The surface this binder covers is a stretch of exposed strands and nearby loops on an OTU domain-containing protein from Rhizopus microsporus. The binder, a 65-residue miniprotein, pairs its second strand with a target strand and lays its second helix alongside. All the structures and binding effects described here are predicted by computation, and none has been measured.

Target sequence: MSITYENNEHAGIVSSFCQDFGAGFEKVAKVYSLDADGNCGYRAISMAVYGSQNSWKEVKEQMLKTYQKYKDALYANRVEDNDIFEKSLSCNLSPCPIQYWLNATDCPQIAADAFIRGIAVFSKTSFNGKPFKTSSLFAPLASELTNYTVINILLDHNHFYLIETTRTKTGRP

Starting binder: MDEKDYRKLLEEHLEAAEHNDSVDIEMVPGYRIIADISDMSIEEKRELVTALMEERREYLKRLFR

Predicted starting complex, target first:
């Protein structure tokens, strides 16, 4: 089910991001609800790349091929355990075991390279008991392209959502 | 990264935070973390930058163990 600002609890989360966005953050216009089966990160990428969350297995296949191609180069020191990581990208289970969920620190770079897209992962965390907003930005490294579109992902309570942003024409959000 | 290099990089980020509304920390090539600090006091900015740089240090230790 696709979830929009007007109709669900995610609108509150998205409005909070919009209210607190500074440099590097953009207003969120839409939030897509993805199946919560442990594959939601791959489903988010599938929606952005293929227009449907249902091609998440193809997403994992392309990421696995990209990882294998560059594991001794671009990724040589990026993952803790190469065998476990390859198993995670090879897993086609639904629900997906938690150890094979998309890792928000390791997987986005590979997805960026596999699809030649930027990946932005937005999250709300806390510091000294106060909430604050962060984004993690991953640029494709396997391509010489400097003009790529960005897949925007919200991470909230261990669940990934695909989001669409409202871009402003000025440089600072 | 040895302790001297870490402290130099930390001081660079601390100084930058005093003059900016955001922190922009490159974890590794191609991967950056950005945090909005526009509503923080100078002391809060320094505390957050220090915490993020320690998180960066721990992330790098995980990658290279």
């Amino acid at each position: 089910m696709s979830i929009t600002y007007e109709n669900n609890e995610h609108a509150g989360i998205v409005s909070s991001f919009c209210q607190d966005f500074g440099a590097g953050f953009e207003k969120v216009a839409k939030v897509y609800s993805l199946d919560a089966d442990g594959n939601c990160g791959y489903r988010a990428i599938s929606m952005a790349v293929y227009g449907s969350q249902n091609s998440w297995k193809e997403v994992k296949e392309q990421m696995l091929k990209t990882y294998q191609k560059y594991k001794d180069a671009l990724y040589a020191n990026r993952v803790e355990d190469n065998d476990i990581f390859e198993k995670s990208l090879s897993c086609n289970l639904s629900p997906c075991p938690i150890q094979y969920w998309l890792n928000a620190t390791d997987c986005p770079q590979i997805a960026a390279d596999a699809f030649i897209r930027g990946i932005a992962v937005f999250s709300k965390t806390s510091f000294n008991g106060k909430p604050f907003k962060t984004s993690s930005l991953f640029a494709p490294l396997a391509s010489e392209l400097t003009n790529y579109t960005v897949i925007n992902i919200l991470l909230d309570h261990n669940h990934f959502y695909l989001i669409e942003t409202t871009r402003t024409k000025t440089g600072r959000p | 990264m040895d302790e001297k290099d870490y402290r130099k990089l930390l001081e660079e980020h601390l100084e930058a935070a005093e003059h900016n509304d955001s922190v922009d920390i490159e974890m590794v090539p191609g991967y950056r973390i950005i945090a909005d600090i526009s509503d923080m006091s100078i002391e809060e900015k320094r505390e957050l930058v220090t915490a993020l740089m320690e998180e960066r240090r721990e992330y790098l230790k995980r990658l290279f163990r």

Each round makes one or more mutations in the best design so far, initially the starting binder.

Problem: Round 1 changes G to M at position 30, E to T at position 47 and F to T at position 64. Is affinity predicted to be enhanced?

Solution: No, greatly diminished, and the variant cannot be placed reliably on the target. Originally, loop residue G30 forms a backbone hydrogen bond with target A139, while helix residue E47 rests on target F127 and hydrogen-bonds to N128. F64 makes no lasting contact. Methionine may crowd the loop, but the mutations cannot be judged separately.

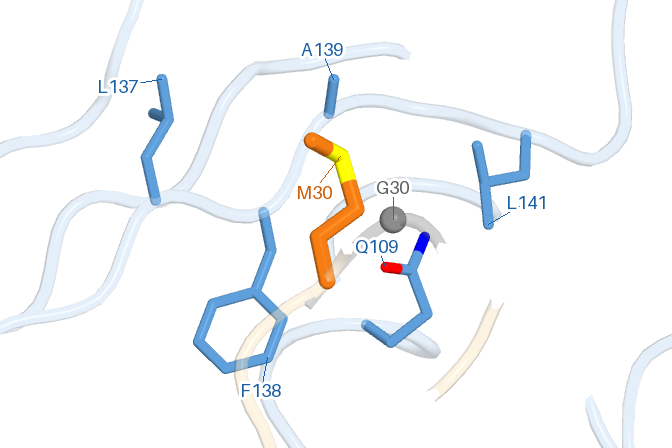
G to M at position 30, with the old side chain gray, the new one orange and target Q109, L137, F138, A139 and L141 blue. In every panel, a dashed line is a polar contact in that particular model; the text follows the consensus of the predictions, so the two can differ.

Problem: Round 2 changes A to M at position 35, L to E at position 48 and A to G at position 51. Which is expected to bind more tightly, this variant or the best design so far?

Solution: The best design so far, by a wide margin; no dependable complex emerges for the variant. Strand residue A35 and helix residues L48 and A51 together cover target F127 and F132. Adding bulk, introducing a charge and removing a methyl group could each disturb this nonpolar cluster.

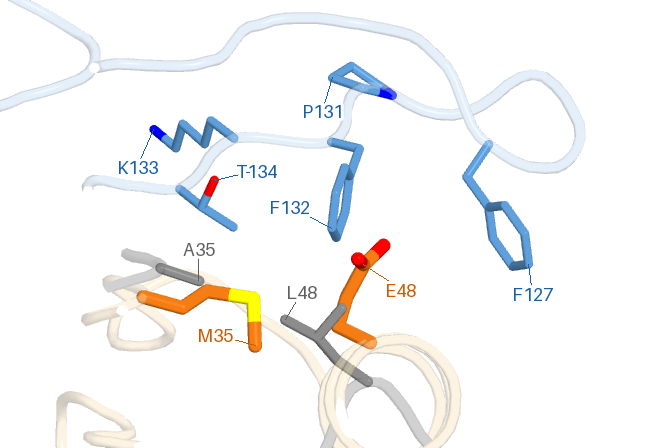
A to M at position 35 and L to E at position 48, near target F127, F132 and T134.

Problem: Round 3 changes R to Q at position 32, L to F at position 48 and L to A at position 63. Does the variant lose predicted affinity?

Solution: Yes, affinity is lost. Binder Q32 keeps the backbone hydrogen bond to target L137, and F48 still meets target F127 and F132. A63 gives up leucine's packing against target R78 and only grazes A76 and N77, although binder V28 now leans on R78. The shorter side chain may contribute, as may a poorer fit at position 48.

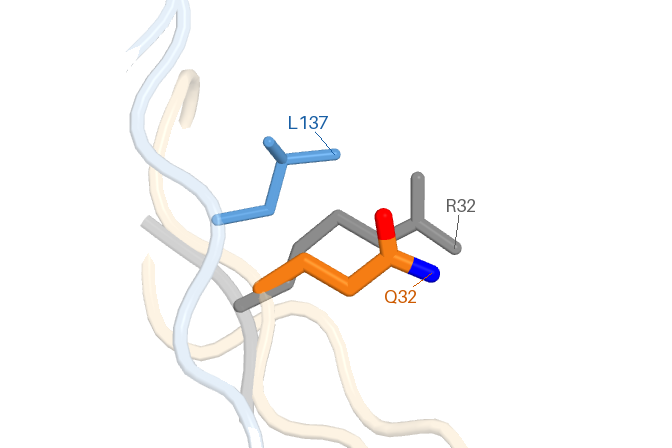
R to Q at position 32, beside target L137.

Problem: Round 4 changes D to N at position 36. Does the variant show enhanced predicted affinity?

Solution: No, comparable. Binder D36 forms a backbone hydrogen bond with target K133, whereas N36 has no persistent contact. Neither that bond nor the negative charge appears essential at this end of the strand.

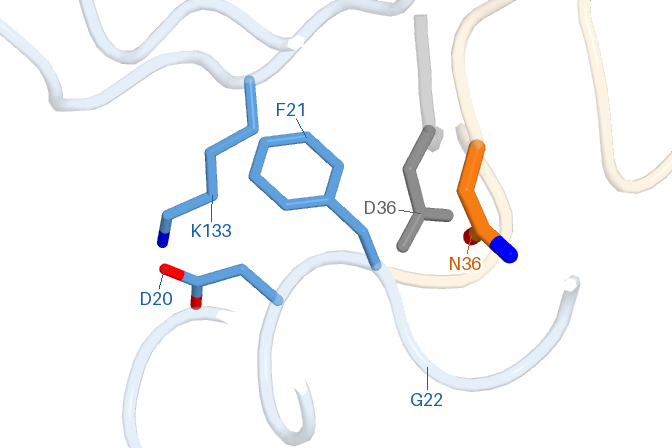
D to N at position 36, near target D20, F21 and K133.

Problem: Round 5 changes P to Y at position 29, A to V at position 35 and E to V at position 47. Compared with the best design so far, which is modelled as the tighter binder?

Solution: The best design so far, by a long way, and the variant's placement is uncertain. Loop residue P29 only brushes target R78, Q109 and L141, but may shape the turn into the strand. The valines replace binder residues lying against target F132 and F127, where branching may fit badly. No single cause can be identified.

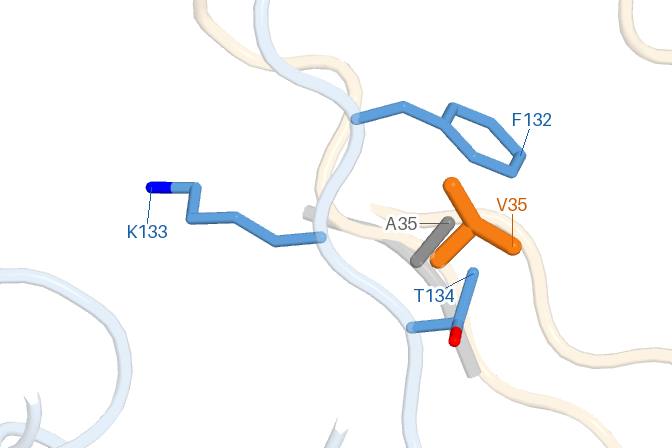
A to V at position 35, near target F132, K133 and T134.

Problem: Round 6 changes V to M at position 28. Is the variant predicted to lose affinity?

Solution: No, it gains a great deal and becomes the best design so far. In the binder's first strand, V28 hardly reaches target R78. M28 packs against it, and the backbone of neighbouring P29 gains a hydrogen bond to the same arginine. The longer, flexible methionine probably lies along arginine's hydrocarbon stem and helps position its charged tip.

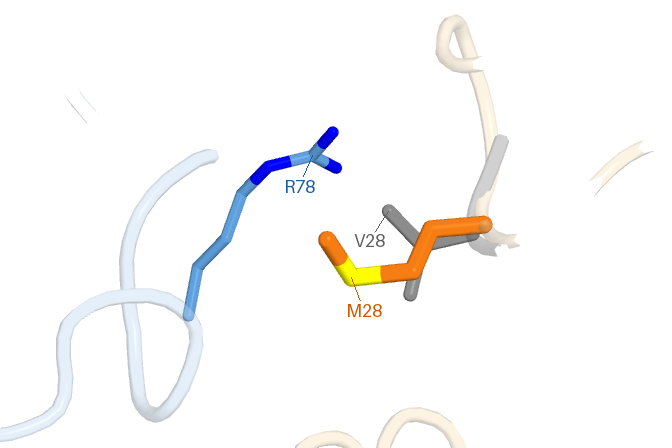
V to M at position 28, beside target R78.

Problem: Round 7 changes G to A at position 30, E to D at position 47 and R to S at position 65. Is enhanced affinity expected over the best design so far?

Solution: No, it is sharply diminished, with no trustworthy binding arrangement. Binder G30 and E47, which meet target A139 and F127 respectively, are again replaced together, while terminal R65 only skims target N77. The loop may need glycine's backbone freedom, or aspartate may be too short, but neither idea is tested alone.

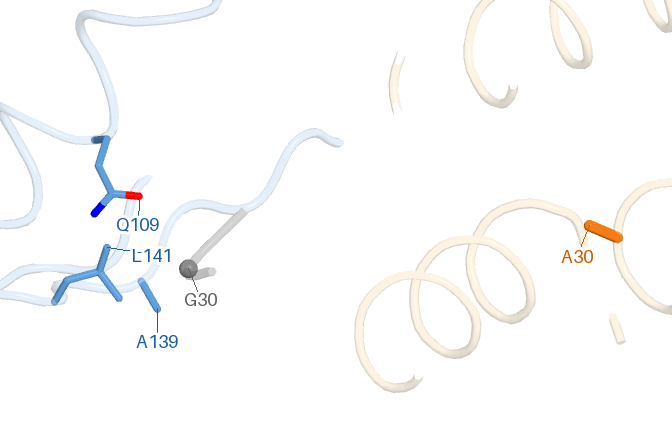
G to A at position 30, with the variant laid onto the earlier design's pose near target Q109, A139 and L141.

Problem: Round 8 changes D to Y at position 36. Does this variant or the best design so far bind more tightly in the prediction?

Solution: Neither; they look equivalent, so D36 stays. Tyrosine keeps the backbone bond and packing with target K133 but forfeits the salt bridge. It adds packing against target F21, T134 and S135 and a hydrogen bond to S135, while binder Y31 and I33 pick up target T105 and T134 respectively. As with asparagine, the position seems tolerant, and extra contacts bring no evident benefit.

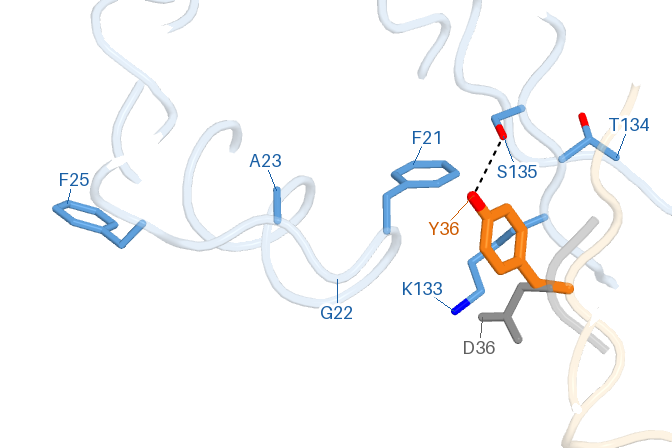
D to Y at position 36, near target F21, K133, T134 and S135.

Problem: Round 9 changes I to N at position 34. Does modelled affinity fall?

Solution: Yes, affinity is lost. This strand position keeps its backbone hydrogen bond with target S135, but no longer packs against target L137. A polar amide probably suits these nonpolar surroundings poorly, and asparagine also favors strands less than isoleucine does.

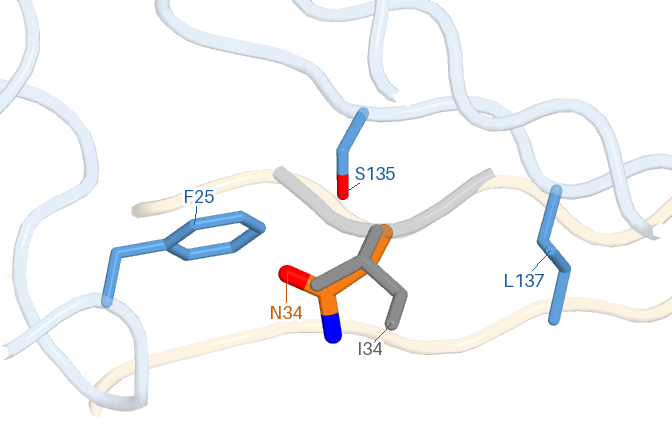
I to N at position 34, near target F25, S135 and L137.

Problem: Round 10 changes Y to L at position 31. Is the variant's predicted affinity enhanced?

Solution: No, comparable, and Y31 is retained. Leucine lies against target S136 and F138 as tyrosine does, and the backbone of binder L63 gains a hydrogen bond to target N77. A sizeable nonpolar side chain seems sufficient at this strand position, even without a ring.

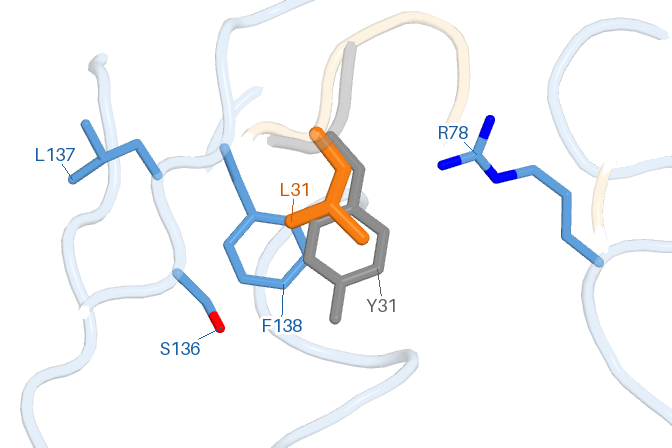
Y to L at position 31, near target R78, S136 and F138.

Problem: Round 11 changes I to V at position 33, L to F at position 48 and L to F at position 63. Which should bind more tightly by prediction, the variant or the best design so far?

Solution: The best design so far, by a large margin. Binder position 33 still only grazes target S135 and S136, F48 still covers target F127 and F132, and F63 adds target N77 to its contact with R78. These contacts do not explain the drop. Phenylalanine at position 48 also features in round 3, making it a suspect, though an unproven one.

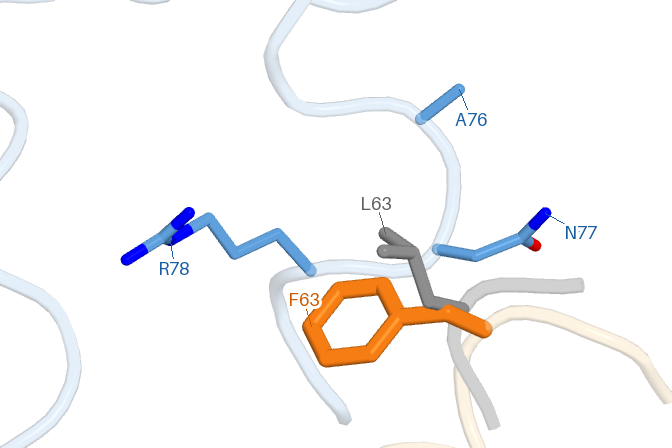
L to F at position 63, near target A76, N77 and R78.

Problem: Round 12 changes Y to T at position 31. Is a loss of affinity expected?

Solution: Yes, a large one. Threonine still touches target F138 and gains a hydrogen bond to target R78, but gives up packing against S136. Since leucine is tolerated, the likely trouble is that a small, polar side chain covers too little of this patch.

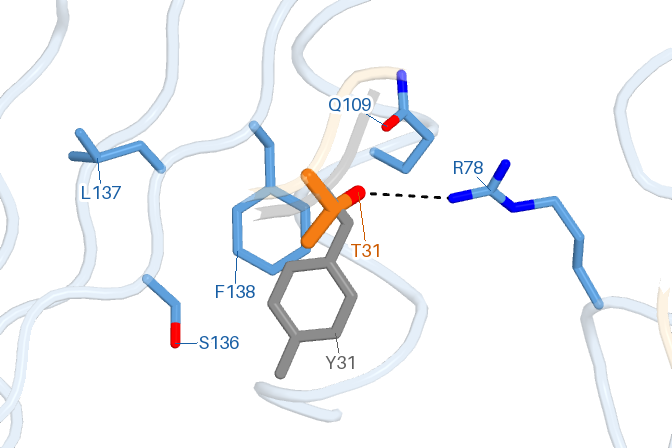
Y to T at position 31, near target R78, S136 and F138.

Problem: Round 13 changes M to F at position 40, Y to R at position 59 and R to K at position 62. Does the variant show enhanced computed affinity?

Solution: Yes, enhanced, and all three mutations join M28 in the best design so far. In a binder loop, F40 keeps methionine's contact with target F132 and also packs against K130. On the helix, R59 abandons tyrosine's contact with target T105, while K62 trades arginine's hydrogen bond to the target R78 backbone for a salt bridge with E80. Aromatic packing and charge pairing are both plausible contributors, but the credit cannot be divided.

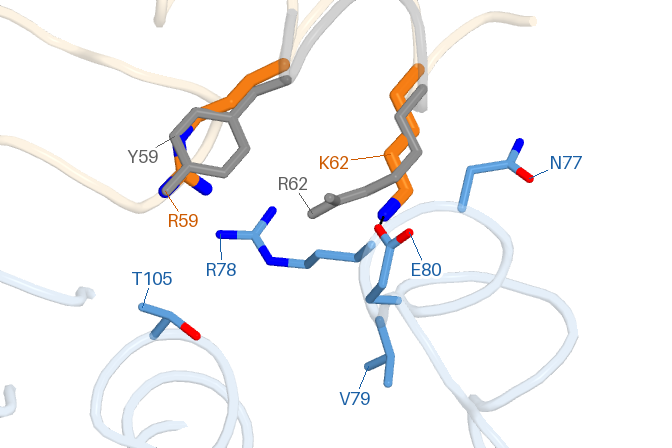
R to K at position 62 and Y to R at position 59, near target R78, E80 and T105.

Problem: Round 14 changes E to R at position 58. Set against the best design so far, which has the tighter predicted binding?

Solution: Neither; they look alike, so E58 stays. This helix residue goes from no stable contact to a salt bridge with target E80, and binder K62 gains a hydrogen bond to the target V79 backbone. Another positive charge may add little where K62 already pairs with E80.

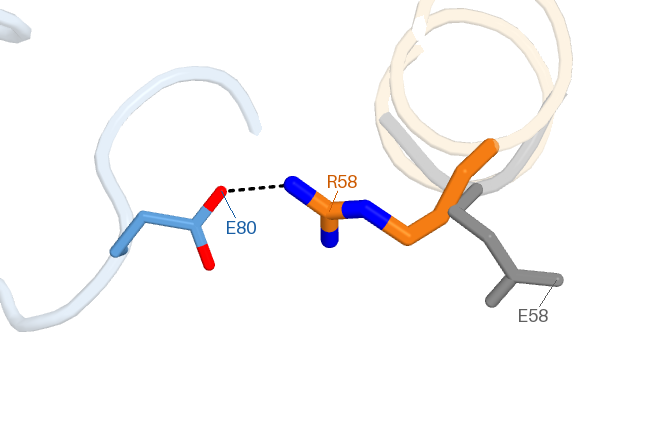
E to R at position 58, beside target E80.

Problem: Round 15 changes A to T at position 35. Does the variant lose affinity in the model?

Solution: Yes, affinity is lost. Threonine keeps the contact with target F132 and adds packing and a hydrogen bond with T134. Binder I34 gains a backbone bond to target S135, while binder D36 stops packing against target K133. The site may be too snug for more than alanine, which would also fit the methionine and valine variants, though those carry other mutations.

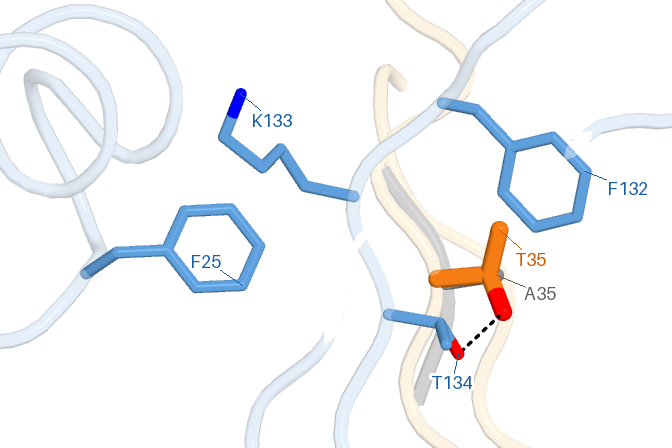
A to T at position 35, near target F132, K133 and T134.

Problem: Round 16 changes Y to F at position 31. Is affinity predicted to rise above that of the best design so far?

Solution: No, it is comparable, and Y31 remains. Phenylalanine covers target S136 and F138 as before, suggesting that the hydroxyl is dispensable. Binder I34 loses its packing against target L137 without evident cost, so that contact alone may not explain round 9.

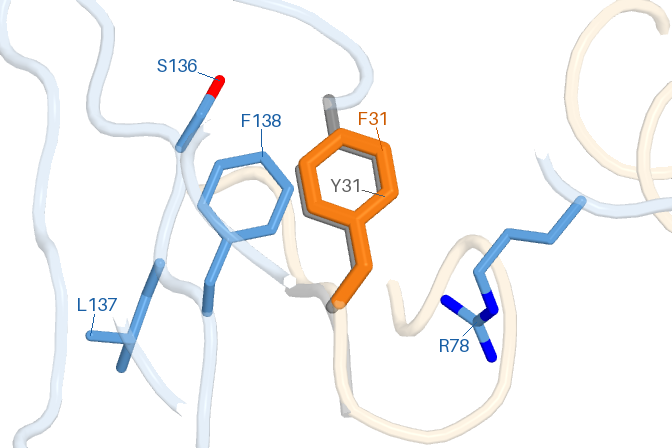
Y to F at position 31, near target R78, S136 and F138.

The best design overall comes from round 13. It carries V to M at position 28, M to F at position 40, Y to R at position 59 and R to K at position 62. Its interface is modelled with confidence, and it is predicted to bind far better than the starting binder.

Final binder: MDEKDYRKLLEEHLEAAEHNDSVDIEMMPGYRIIADISDFSIEEKRELVTALMEERRERLKKLFR

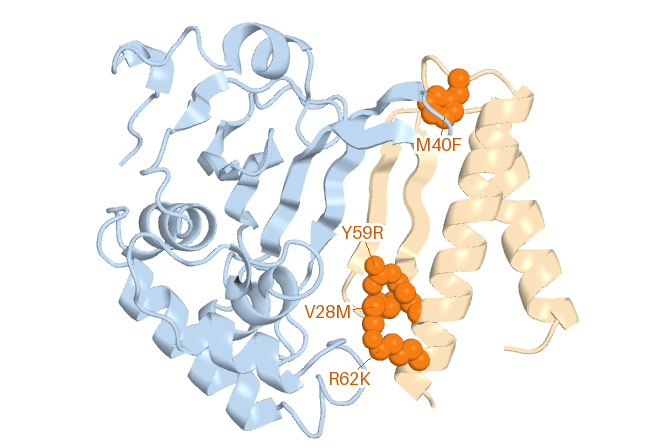
The whole final complex, with the target pale blue, the binder pale orange and side chains that differ from the start as orange spheres.

The predictions favor a binder whose positions 30, 32, 34 and 36 pair through the backbone with target A139, L137, S135 and K133. Along that strand they favor a large nonpolar or aromatic side chain at 31, nonpolar isoleucine at 34 and small alanine at 35, while 36 is permissive. Methionine at 28, against target R78, gives the clearest single gain.

Binder E47, L48 and A51 cover target F127 and F132, and E44 pairs with target K130. Binder F40 against target F132 and K62 opposite target E80 are favored as a set with R59. The predictions argue against threonine at 31 or 35 and asparagine at 34. They also counsel caution in replacing G30, E47, L48 or L63, though that evidence comes only from combined mutations. Extra hydrogen bonds or salt bridges do not by themselves ensure tighter predicted binding.